A patch of exposed hydrophobic side chains bordered by charges poses a double problem: a binder must cover the oily surface closely while finding partners for the polar groups it takes away from water. The target here, a BrnT family toxin from Candidatus Blackburnbacteria, offered such a site to an antibody Fv. All structures and binding effects below were predicted by computation, and none was measured.

Target sequence: MPKPVDLSTIEGFDWDEANTIHIAKHNVDPKEAEEVFFDPRYKTIDDPKHSKTEERFVVYGKTGTERLLTVVFTVRSRKFRVVSARDMNREERRLYGKET

Starting antibody: VH: QVQLVQSGAEVKKPGASVKVSCKASGYTFKDHAISWVRQAPGQGIEWMGWIFDAFRLVNYAQKVQGRVTMTTDRSTSTAYMDLRSLRSDDTAVYYCAREADGDEGSIIENVDLAVWGQGTTVTVSS VL: DVVMTQSPLSLPVTLGQPASISCRSSQSLVNRFGITLLNWFQQRPGQSPRRLIYKASNRDSGVPDRFSGSGSGTDFTLKISRVEAEDVGFYYCMQSIDGKATFGGGTKVEIK

Co-folded model of the target and the binder:
């Protein structure tokens, strides 16, 4: 397995035109997507398929304005890169609300 | 019945390394962060860092950064803490601890130490 | 770094009487979601630490209701309403506001 990334070396979030435009199609702005990383009620979801170039992670989380998002991200060049962010669907909201 | 069971006591000389293990059971190992803390004889508790297997993240305390490596083996549900270049003031009981279930900490902002291992005494003497 | 200051260092108490332990942080422990990231731990002689209180005031599972936590911002208190013999040991507060943890120096509770 690849070595864990030290969070203290993370310089922030990696935003460019491509991923910003991509999440904007779901009416999500970068700030909302970033807030999910601070949600203490987040849920991890297995991503059964890795990309050939980098591993991706799926998280269900809530923004500061109570919006429920599904966020896919990776760690790239010491930054968190959000690959996708959208509202949870009905089943995802059920799983997010489920006590574990 | 979440349990964390640690490896046995170690006696080391200055300059050596020690690797303490923490075998977890009773839950899905990758889904919860494991922290390491230590307590020198007659002293308080010092947090050393955590590892989160699901996202392959670590967060080291600044005091030990550069000398510590935290790893996991998902197939055996075991966390490891490797401390290098040992000094006499590294003599301590080392504990692993796991976050609680539920809404205790975020990916970035929180350390949660709900369930504790039994401790591993590491003695560094010449 | 966040500095955590506990008082008193030593707290001799009479069985059945209340005990109160103070913890003060160098900065607010309230995060962007309004959650206070302050925990209390008990360490009985010869044992591993055990979490008592999380998020400043929530009792952990299995913790007797004689333990309570209170406070806000930078000033926090752990109270034991009626001390029992099993409560002897060290008590520590801990903060985690910045994704790293800092413990207070500890308070030794003993029966006089």
């Amino acid at each position: 397995m690849p070595k864990p990334v030290d969070l203290s070396t993370i310089e922030g979030f990696d935003w460019d035109e491509a991923n910003t435009i991509h999440i904007a199609k779901h009416n999500v702005d970068p700030k909302e997507a970033e807030e999910v990383f601070f949600d203490p009620r987040y849920k991890t979801i297995d991503d059964p398929k890795h990309s050939k170039t980098e591993e991706r992670f799926v998280v269900y989380g809530k923004t500061g304005t109570e919006r429920l998002l599904t966020v896919v991200f990776t760690v790239r060049s010491r930054k968190f890169r959000v690959v996708s962010a959208r509202d949870m669907n009905r089943e995802e909201r059920r799983l997010y609300g489920k006590e574990t | 019945q979440v349990q964390l069971v640690q490896s046995g006591a170690e006696v080391k000389k200055p300059g050596a390394s020690v690797k303490v293990s923490c075998k977890a059971s009773g839950y899905t190992f990758k889904d919860h962060a494991i922290s390491w803390v230590r307590q020198a004889p007659g002293q308080g508790i010092e947090w050393m860092g955590w590892i989160f297997d699901a996202f392959r993240l670590v967060n080291y305390a600044q005091k030990v950064q550069g000398r510590v490596t935290m790893t996991t083996d998902r197939s055996t549900s075991t966390a490891y803490m490797d401390l290098r270049s040992l000094r006499s003031d590294d003599t301590a009981v080392y504990y692993c601890a796991r976050e609680a279930d539920g809404d205790e900490g975020s990916i970035i902002e929180n350390v949660d130490l709900a369930v504790w291992g039994q401790g591993t005494t590491v003695t560094v003497s010449s | 770094d966040v500095v955590m200051t506990q008082s008193p260092l030593s707290l001799p108490v009479t069985l059945g009487q209340p005990a109160s332990i103070s913890c003060r942080s160098s900065q607010s422990l309230v995060n962007r979601f309004g959650i206070t990231l302050l925990n209390w731990f008990q360490q009985r002689p010869g044992q591993s630490p055990r979490r008592l209180i999380y998020k400043a005031s929530n009792r952990d599972s299995g913790v007797p209701d004689r333990f309570s936590g209170s406070g806000s911002g930078t000033d926090f208190t752990l109270k034991i309403s009626r001390v029992e013999a099993e409560d002897v040991g060290f008590y520590y507060c801990m903060q985690s506001i910045d994704g790293k943890a800092t413990f207070g120096g500890g308070t030794k509770v003993e029966i006089k």

Residues are numbered sequentially along each chain, without an antibody numbering scheme. At the start, heavy-chain CDR-H2 lay against the target's strands and N-terminal segment, CDR-H3 covered the region around target Phe37 and Phe38, and light-chain Arg32 and Phe33 also met target Phe38. Each mutant was built on the running best and compared with it.

The first mutant combined heavy-chain Trp50 to Tyr, Phe55 to Tyr and Gly105 to Ile. Trp50 had rested on target Leu7, Phe55 had sat among target Tyr42, Thr44, Phe57, Val59 and Phe73, and Gly105 had only grazed the target. Our calculations indicated that the combination disfavored complex formation. Tyr50 scarcely reached Leu7, and Tyr55 lost Val59 while hydrogen-bonding to the target Val58 backbone. Ile105 gained a backbone hydrogen bond with target Pro40. The new bonds may not have repaid the lost packing, and the starting design was retained.

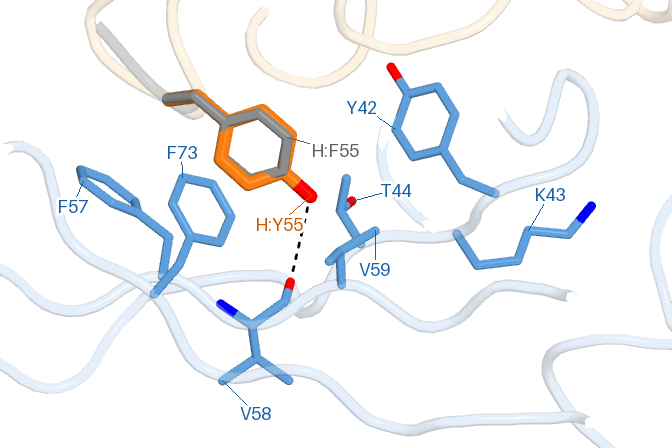
Heavy-chain Phe55 to Tyr near target Tyr42, Phe57, Val58 and Phe73, with the old side chain gray, the new one orange and target residues blue. Here and below, any dashes link polar atoms that lie close in one sampled model; the text follows the consensus of the predictions, so the two can differ.

Next came heavy-chain Lys30 to Ser, Asp31 to Asn and Ile108 to Leu. In CDR-H1, Lys30 had formed a salt bridge with target Asp46, and Asp31 a hydrogen bond with target Thr44. Ile108 had contacted target Phe37, Phe38 and Phe80. Predicted binding went up, and this mutant became the running best. Ser30 made no lasting contact, Asn31 hydrogen-bonded to Asp46, and Leu108 added target Leu7 and Phe13 while keeping the backbone hydrogen bond with Phe37. Leucine branches farther from the backbone and may have filled this hydrophobic site better, although no mutation could be credited alone.

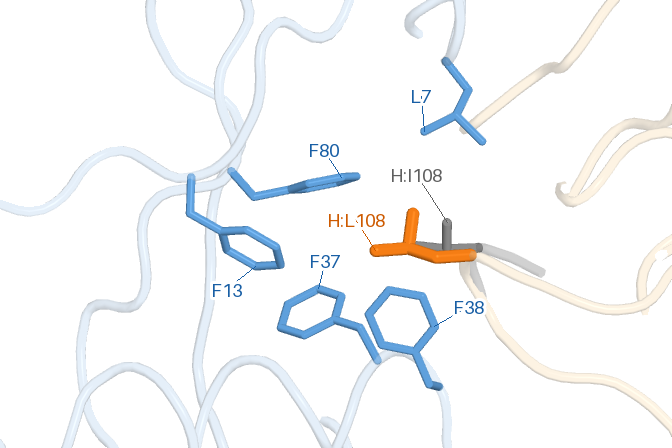
Heavy-chain Ile108 to Leu among target Leu7, Phe13, Phe37, Phe38 and Phe80.

Heavy-chain His32, which had no persistent target contact, was changed to Tyr. Computed affinity turned out much lower. Tyr32 hydrogen-bonded to target Thr100, and heavy-chain Ser30 replaced Asn31 as the partner of target Asp46. However, heavy-chain Glu104 lost a backbone hydrogen bond with target Pro40, and Leu108 lost target Phe13, suggesting that the larger ring disturbed CDR-H3.

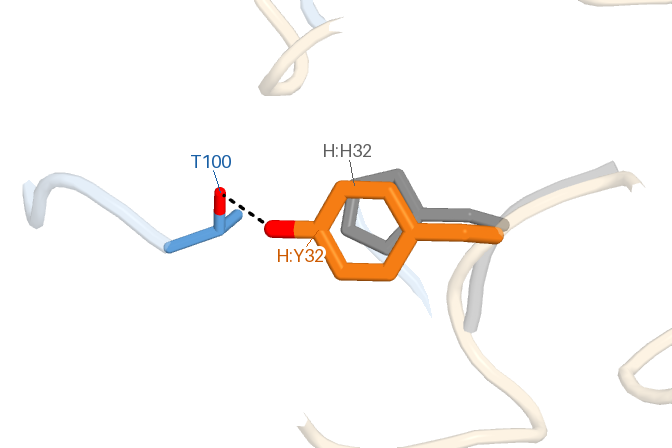
Heavy-chain His32 to Tyr beside target Thr100.

Heavy-chain Ser106, lying against target Phe38 in the middle of CDR-H3, was changed to Thr. With this mutation applied, predicted binding was reduced. Thr106 additionally touched target Asp39 and Pro40, but the bonds from heavy-chain Glu104 to Pro40 and from Asn31 to target Asp46 disappeared. The added methyl group may have nudged the loop out of place.

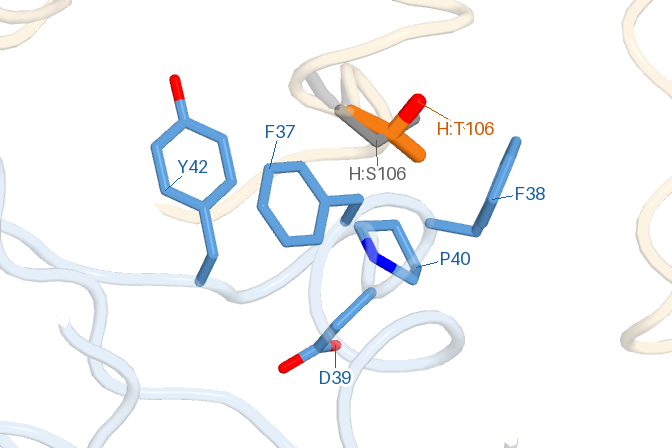
Heavy-chain Ser106 to Thr near target Phe38, Asp39 and Pro40.

Heavy-chain Leu108 to Gly removed the side chain that had contacted target Leu7, Phe13, Phe37, Phe38 and Phe80. Modelled recognition of the target was far poorer, and no reliable binding arrangement emerged. Glycine probably left the hydrophobic site empty and made the loop more flexible.

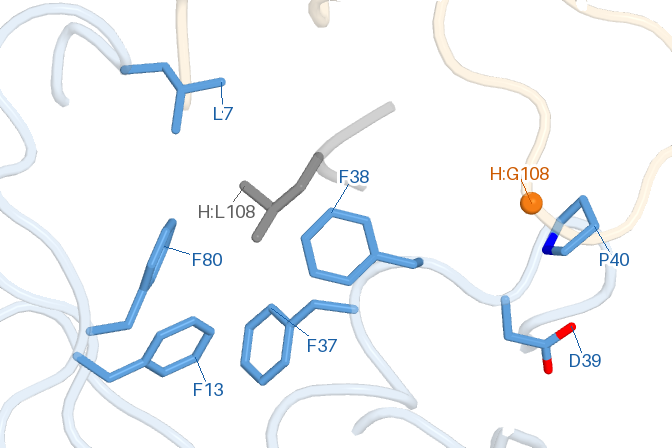
Heavy-chain Leu108 to Gly, overlaid on the running best's pose, with target Leu7, Phe13, Phe37, Phe38 and Phe80.

Heavy-chain Phe55 to Asp replaced the ring nestled among target Tyr42, Thr44, Phe57, Val59 and Phe73. The calculations indicated that this strongly disfavored complex formation. The antibody could not be placed with confidence, plausibly because a small carboxylate covers little of this aromatic surface and is costly to strip of water.

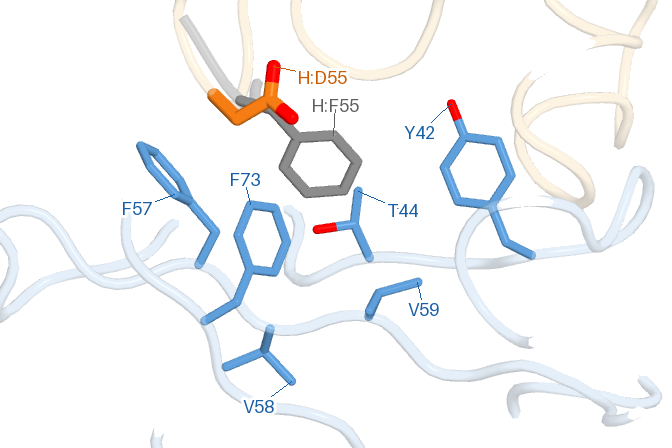
Heavy-chain Phe55 to Asp, overlaid on the running best's pose, with target Tyr42, Phe57, Val59 and Phe73.

Another mutant combined heavy-chain Asn31 to Ser, Phe55 to Thr and Val58 to Asp. Asn31 had bonded to target Asp46, and Phe55 had occupied its aromatic site. Val58 had lain against target Pro4 and Asp6, pairing its backbone with target Val5 and Leu7. Predicted binding fell sharply, leaving the complex's geometry uncertain. Losing the ring and placing an acid near Asp6 were both plausible causes.

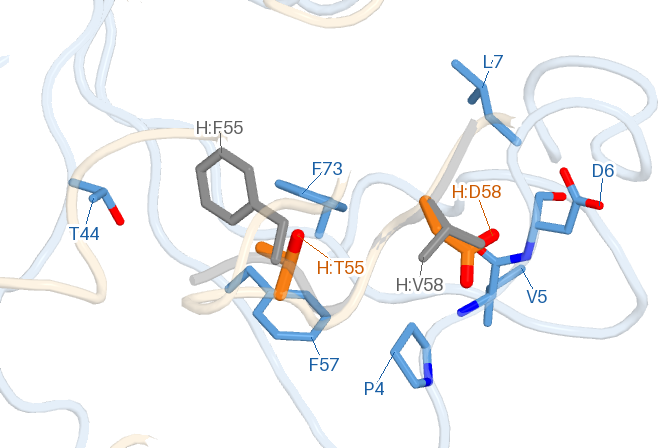
Heavy-chain Phe55 to Thr and Val58 to Asp, overlaid on the running best's pose, with target Pro4, Asp6, Phe57 and Phe73.

Heavy-chain Phe52, a CDR-H2 residue resting on target Tyr42, was changed to Leu. Computed affinity came out higher, making this the running best. Leu52 only brushed Tyr42, heavy-chain Asn31 moved from target Asp46 to Thr44, and heavy-chain Gln65 recovered a hydrogen bond with target Ser8. The smaller side chain perhaps let its neighbors settle, though the contacts gave no clear explanation.

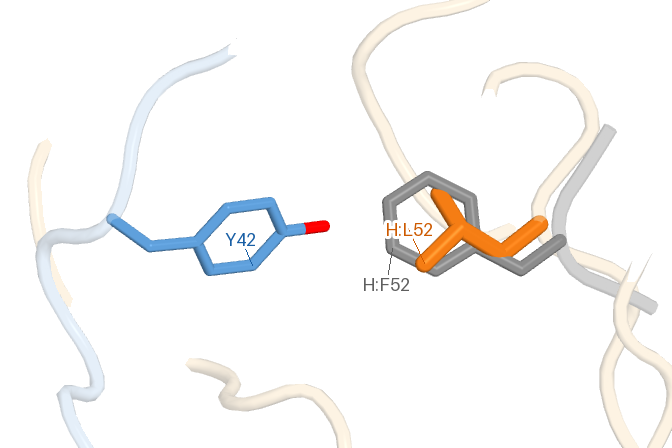
Heavy-chain Phe52 to Leu beside target Tyr42.

Heavy-chain Arg56 to Lys altered a residue that had touched target Pro2, formed a salt bridge with target Glu55 and paired its backbone with target Val5. Binding was predicted to be maintained, and the running best kept Arg. Lys56 retained the backbone bond and lay against target Met1, Pro2 and Phe57, which may have offset the lost salt bridge.

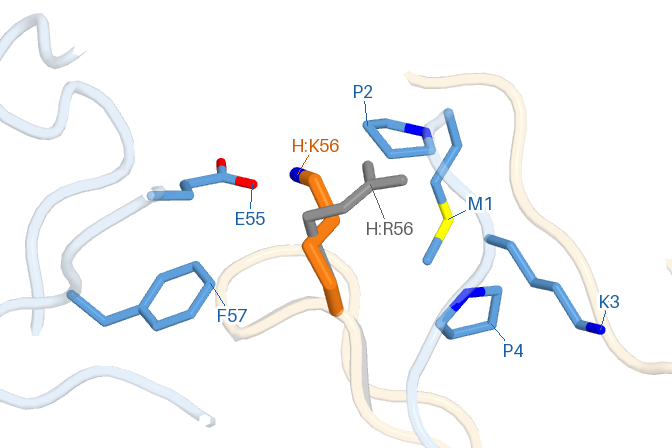
Heavy-chain Arg56 to Lys near target Met1, Pro2, Glu55 and Phe57.

Heavy-chain Leu52 to Phe, Gly102 to Arg and Ser106 to Tyr were then introduced together. Leu52 and Gly102 had made only glancing contacts, while Ser106 had touched target Phe38 and Asp39. In this variant, modelled recognition was much poorer. Phe52 merely grazed target Tyr42, Arg102 hydrogen-bonded to it, and Tyr106 kept only Phe38. Heavy-chain Glu104 and Ile107 lost their backbone bonds with target Pro40 and Phe37, respectively, so the added bulk may have displaced CDR-H3.

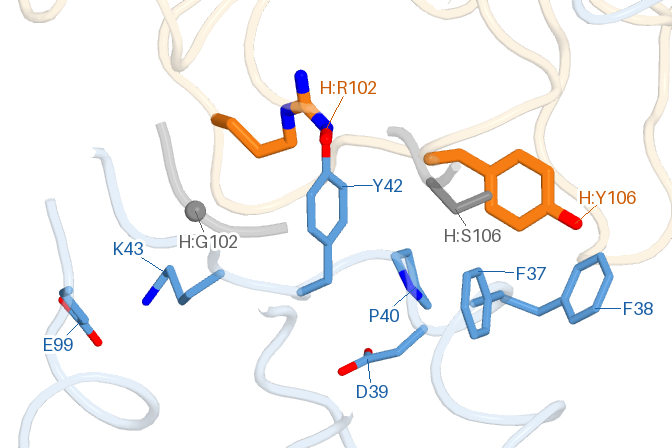
Heavy-chain Ser106 to Tyr and Gly102 to Arg near target Phe38, Asp39, Pro40 and Tyr42.

Heavy-chain Trp50 to Leu shrank a side chain that had rested on target Leu7. Our calculations indicated a neutral effect on complex formation, and the mutation was not carried forward. Leu50 had no regular target contact, but heavy-chain Leu57 now reached Leu7, possibly compensating.

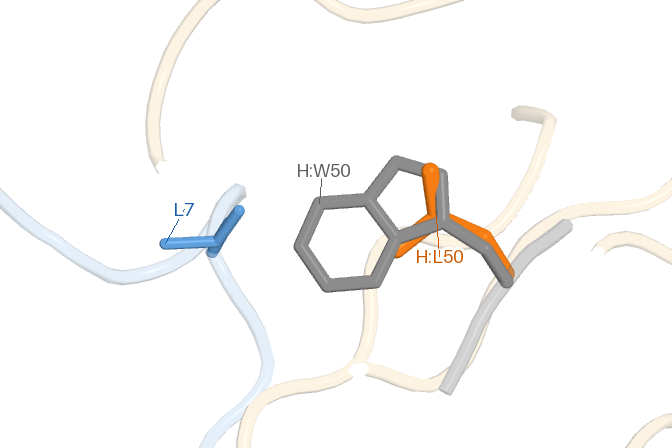
Heavy-chain Trp50 to Leu beside target Leu7.

The next mutant joined heavy-chain Phe55 to Val, Gly105 to Arg and Leu108 to Lys. Phe55 and Leu108 had each occupied a hydrophobic site, whereas Gly105 had skimmed target Asp39 through Tyr42. Predicted binding dropped steeply, and no dependable model of the complex resulted. Shrinking one hydrophobic side chain and charging the other probably both hurt, but the three effects could not be separated.

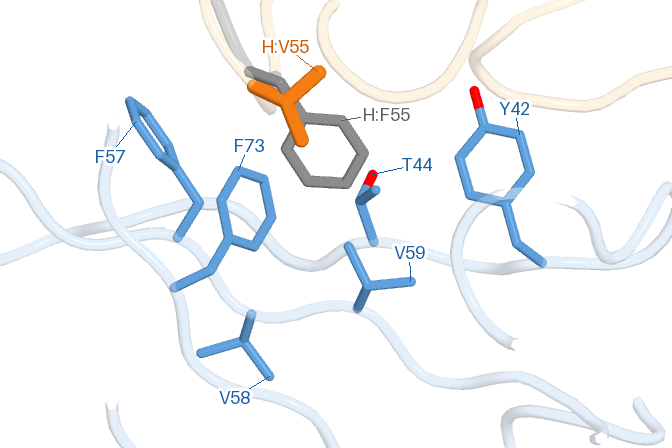
Heavy-chain Phe55 to Val among target Tyr42, Phe57, Val59 and Phe73.

Heavy-chain His32, by now in faint contact with target Thr100, was changed to Gln. Computed affinity was essentially unchanged, so His stayed. Gln32 held no stable contact, and heavy-chain Asn31 gained a hydrogen bond involving the backbone with target Tyr42. The position seemed to contribute little directly, accepting a flexible side chain more readily than the bulkier Tyr.

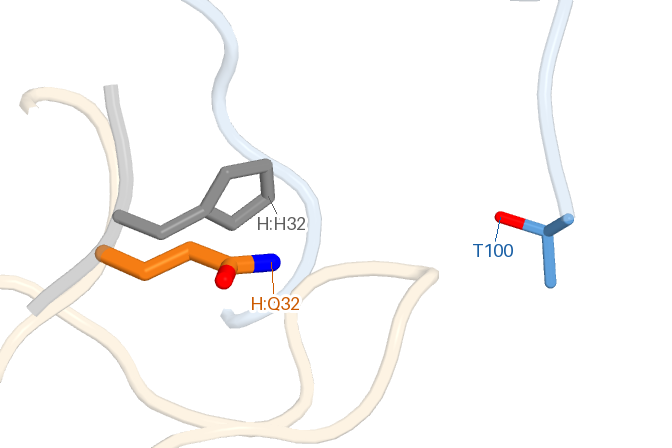
Heavy-chain His32 to Gln beside target Thr100.

Heavy-chain Leu57, in contact with target Phe80, was changed to Met. Binding was predicted to be reduced. Met57 reached target Phe73 as well as Phe80, while heavy-chain Asp101 lost target Thr100. These contacts did not readily account for the decline, though immobilizing a more flexible side chain may have carried a cost.

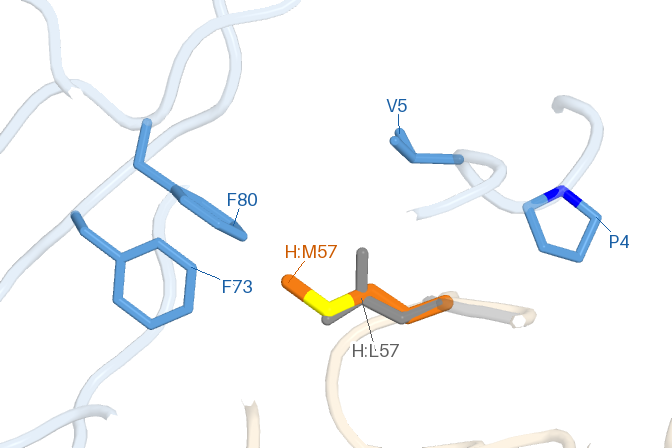
Heavy-chain Leu57 to Met near target Phe73 and Phe80.

Heavy-chain Asp103 to Thr changed the CDR-H3 residue that had formed a salt bridge with target Arg41. Modelled recognition was intact, and the running best remained as it was. Thr103 lay against target Pro40, Arg41 and Tyr42, and light-chain Ile35 picked up Pro40. This packing apparently made up for the ion pair.

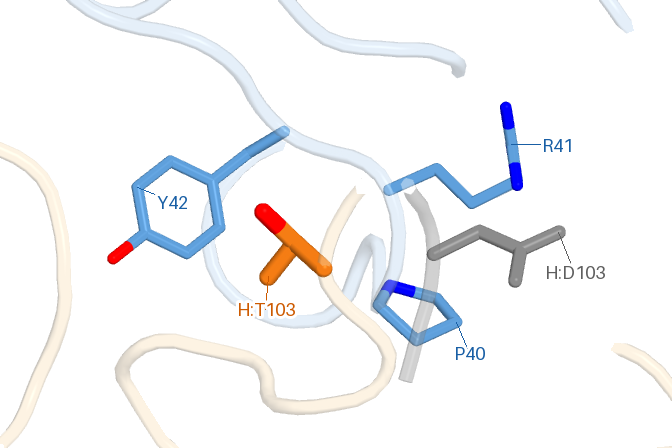
Heavy-chain Asp103 to Thr near target Pro40, Arg41 and Tyr42.

Heavy-chain His32 to Tyr, Ile107 to Leu and Asp112 to Glu followed. His32 had grazed target Thr100, and Asp112 had lacked a regular contact. Ile107 had contacted target Phe37 and Tyr42, with a backbone hydrogen bond to Phe37. The calculations indicated that the set strongly disfavored complex formation. Leu107 kept the packing but lost that bond, and neither Tyr32 nor Glu112 engaged the target steadily. Since Tyr32 alone had been damaging earlier, Leu107 could not be singled out.

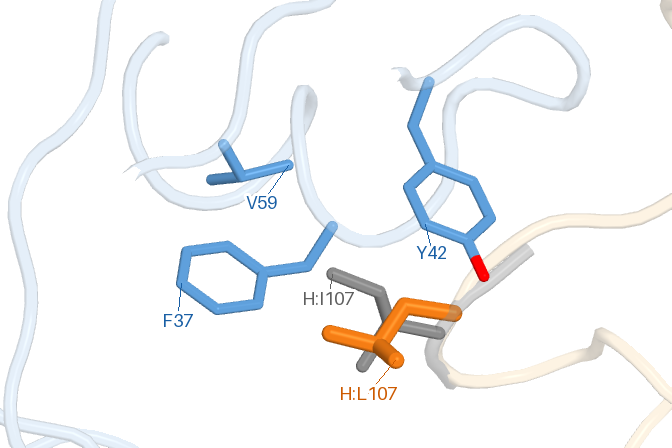
Heavy-chain Ile107 to Leu near target Phe37, Tyr42 and Val59.

Heavy-chain Ile107 to Thr changed only that partner of target Phe37 and Tyr42. Predicted binding went far down. Thr107 shifted to target Phe38 and Pro40, the backbone bonds with Phe37 and Pro40 vanished, and heavy-chain Phe55 lost target Phe57. Threonine shares isoleucine's branching but is smaller and polar, so it probably failed to hold the loop against the two rings.

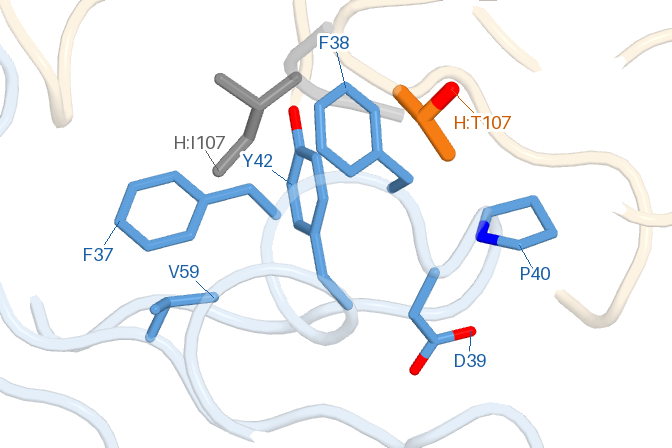
Heavy-chain Ile107 to Thr near target Phe37, Phe38, Pro40 and Tyr42.

Heavy-chain Asn31 to Thr, Leu52 to Tyr and Ile107 to Val were also combined. Asn31 had touched target Thr44, Leu52 had brushed target Tyr42, and Ile107 had held target Phe37 and Tyr42. Computed affinity turned out much lower. Thr31 added target Ile45 and Tyr52 leaned on Tyr42, but Val107 scarcely reached the target, and the backbone bonds with Phe37 and Pro40 were again lost. A shortened residue 107 and crowding at 52 could each have contributed.

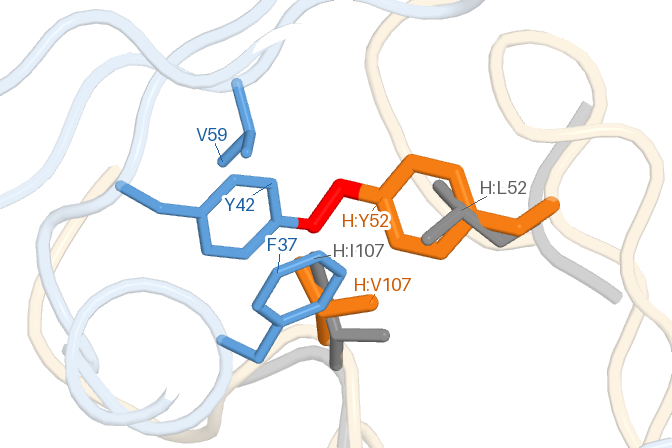
Heavy-chain Ile107 to Val and Leu52 to Tyr near target Phe37, Tyr42 and Val59.

The overall best design carried heavy-chain Lys30 to Ser, Asp31 to Asn, Phe52 to Leu and Ile108 to Leu. It was predicted to bind far better than the start, with a confidently modelled interface.

Final antibody: VH: QVQLVQSGAEVKKPGASVKVSCKASGYTFSNHAISWVRQAPGQGIEWMGWILDAFRLVNYAQKVQGRVTMTTDRSTSTAYMDLRSLRSDDTAVYYCAREADGDEGSILENVDLAVWGQGTTVTVSS VL: DVVMTQSPLSLPVTLGQPASISCRSSQSLVNRFGITLLNWFQQRPGQSPRRLIYKASNRDSGVPDRFSGSGSGTDFTLKISRVEAEDVGFYYCMQSIDGKATFGGGTKVEIK

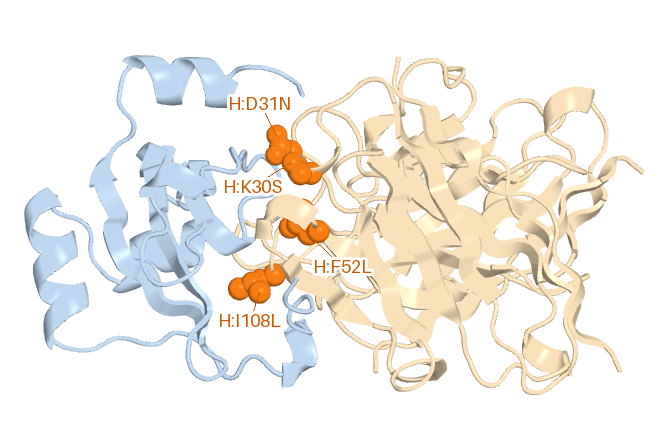
The whole final complex, with the target pale blue, the antibody pale orange and side chains differing from the start as orange spheres.

For this target, the predictions favored three hydrophobic anchors on the heavy chain: Phe55 against target Tyr42, Phe57, Val59 and Phe73; Ile107 against target Phe37 and Tyr42; and Leu108 among target Leu7, Phe13, Phe37, Phe38 and Phe80. Around them, they favored Leu over Phe at heavy-chain 52, Leu over Met at 57 and Ser over Thr at 106. The best design also paired the backbones of heavy-chain Arg56 and Val58 with the target's N-terminal segment, and that of CDR-H3 with target Phe37 and Pro40. Every mutant that lost one of those CDR-H3 bonds was predicted to bind less well.

Heavy-chain Trp50 and the salt bridges at 56 and 103 were individually replaceable, apparently because other packing took over. The predictions argued against small, polar or charged replacements for the anchors, Tyr at heavy-chain 32, and extra contacts gained at the expense of the CDR-H3 backbone's fit.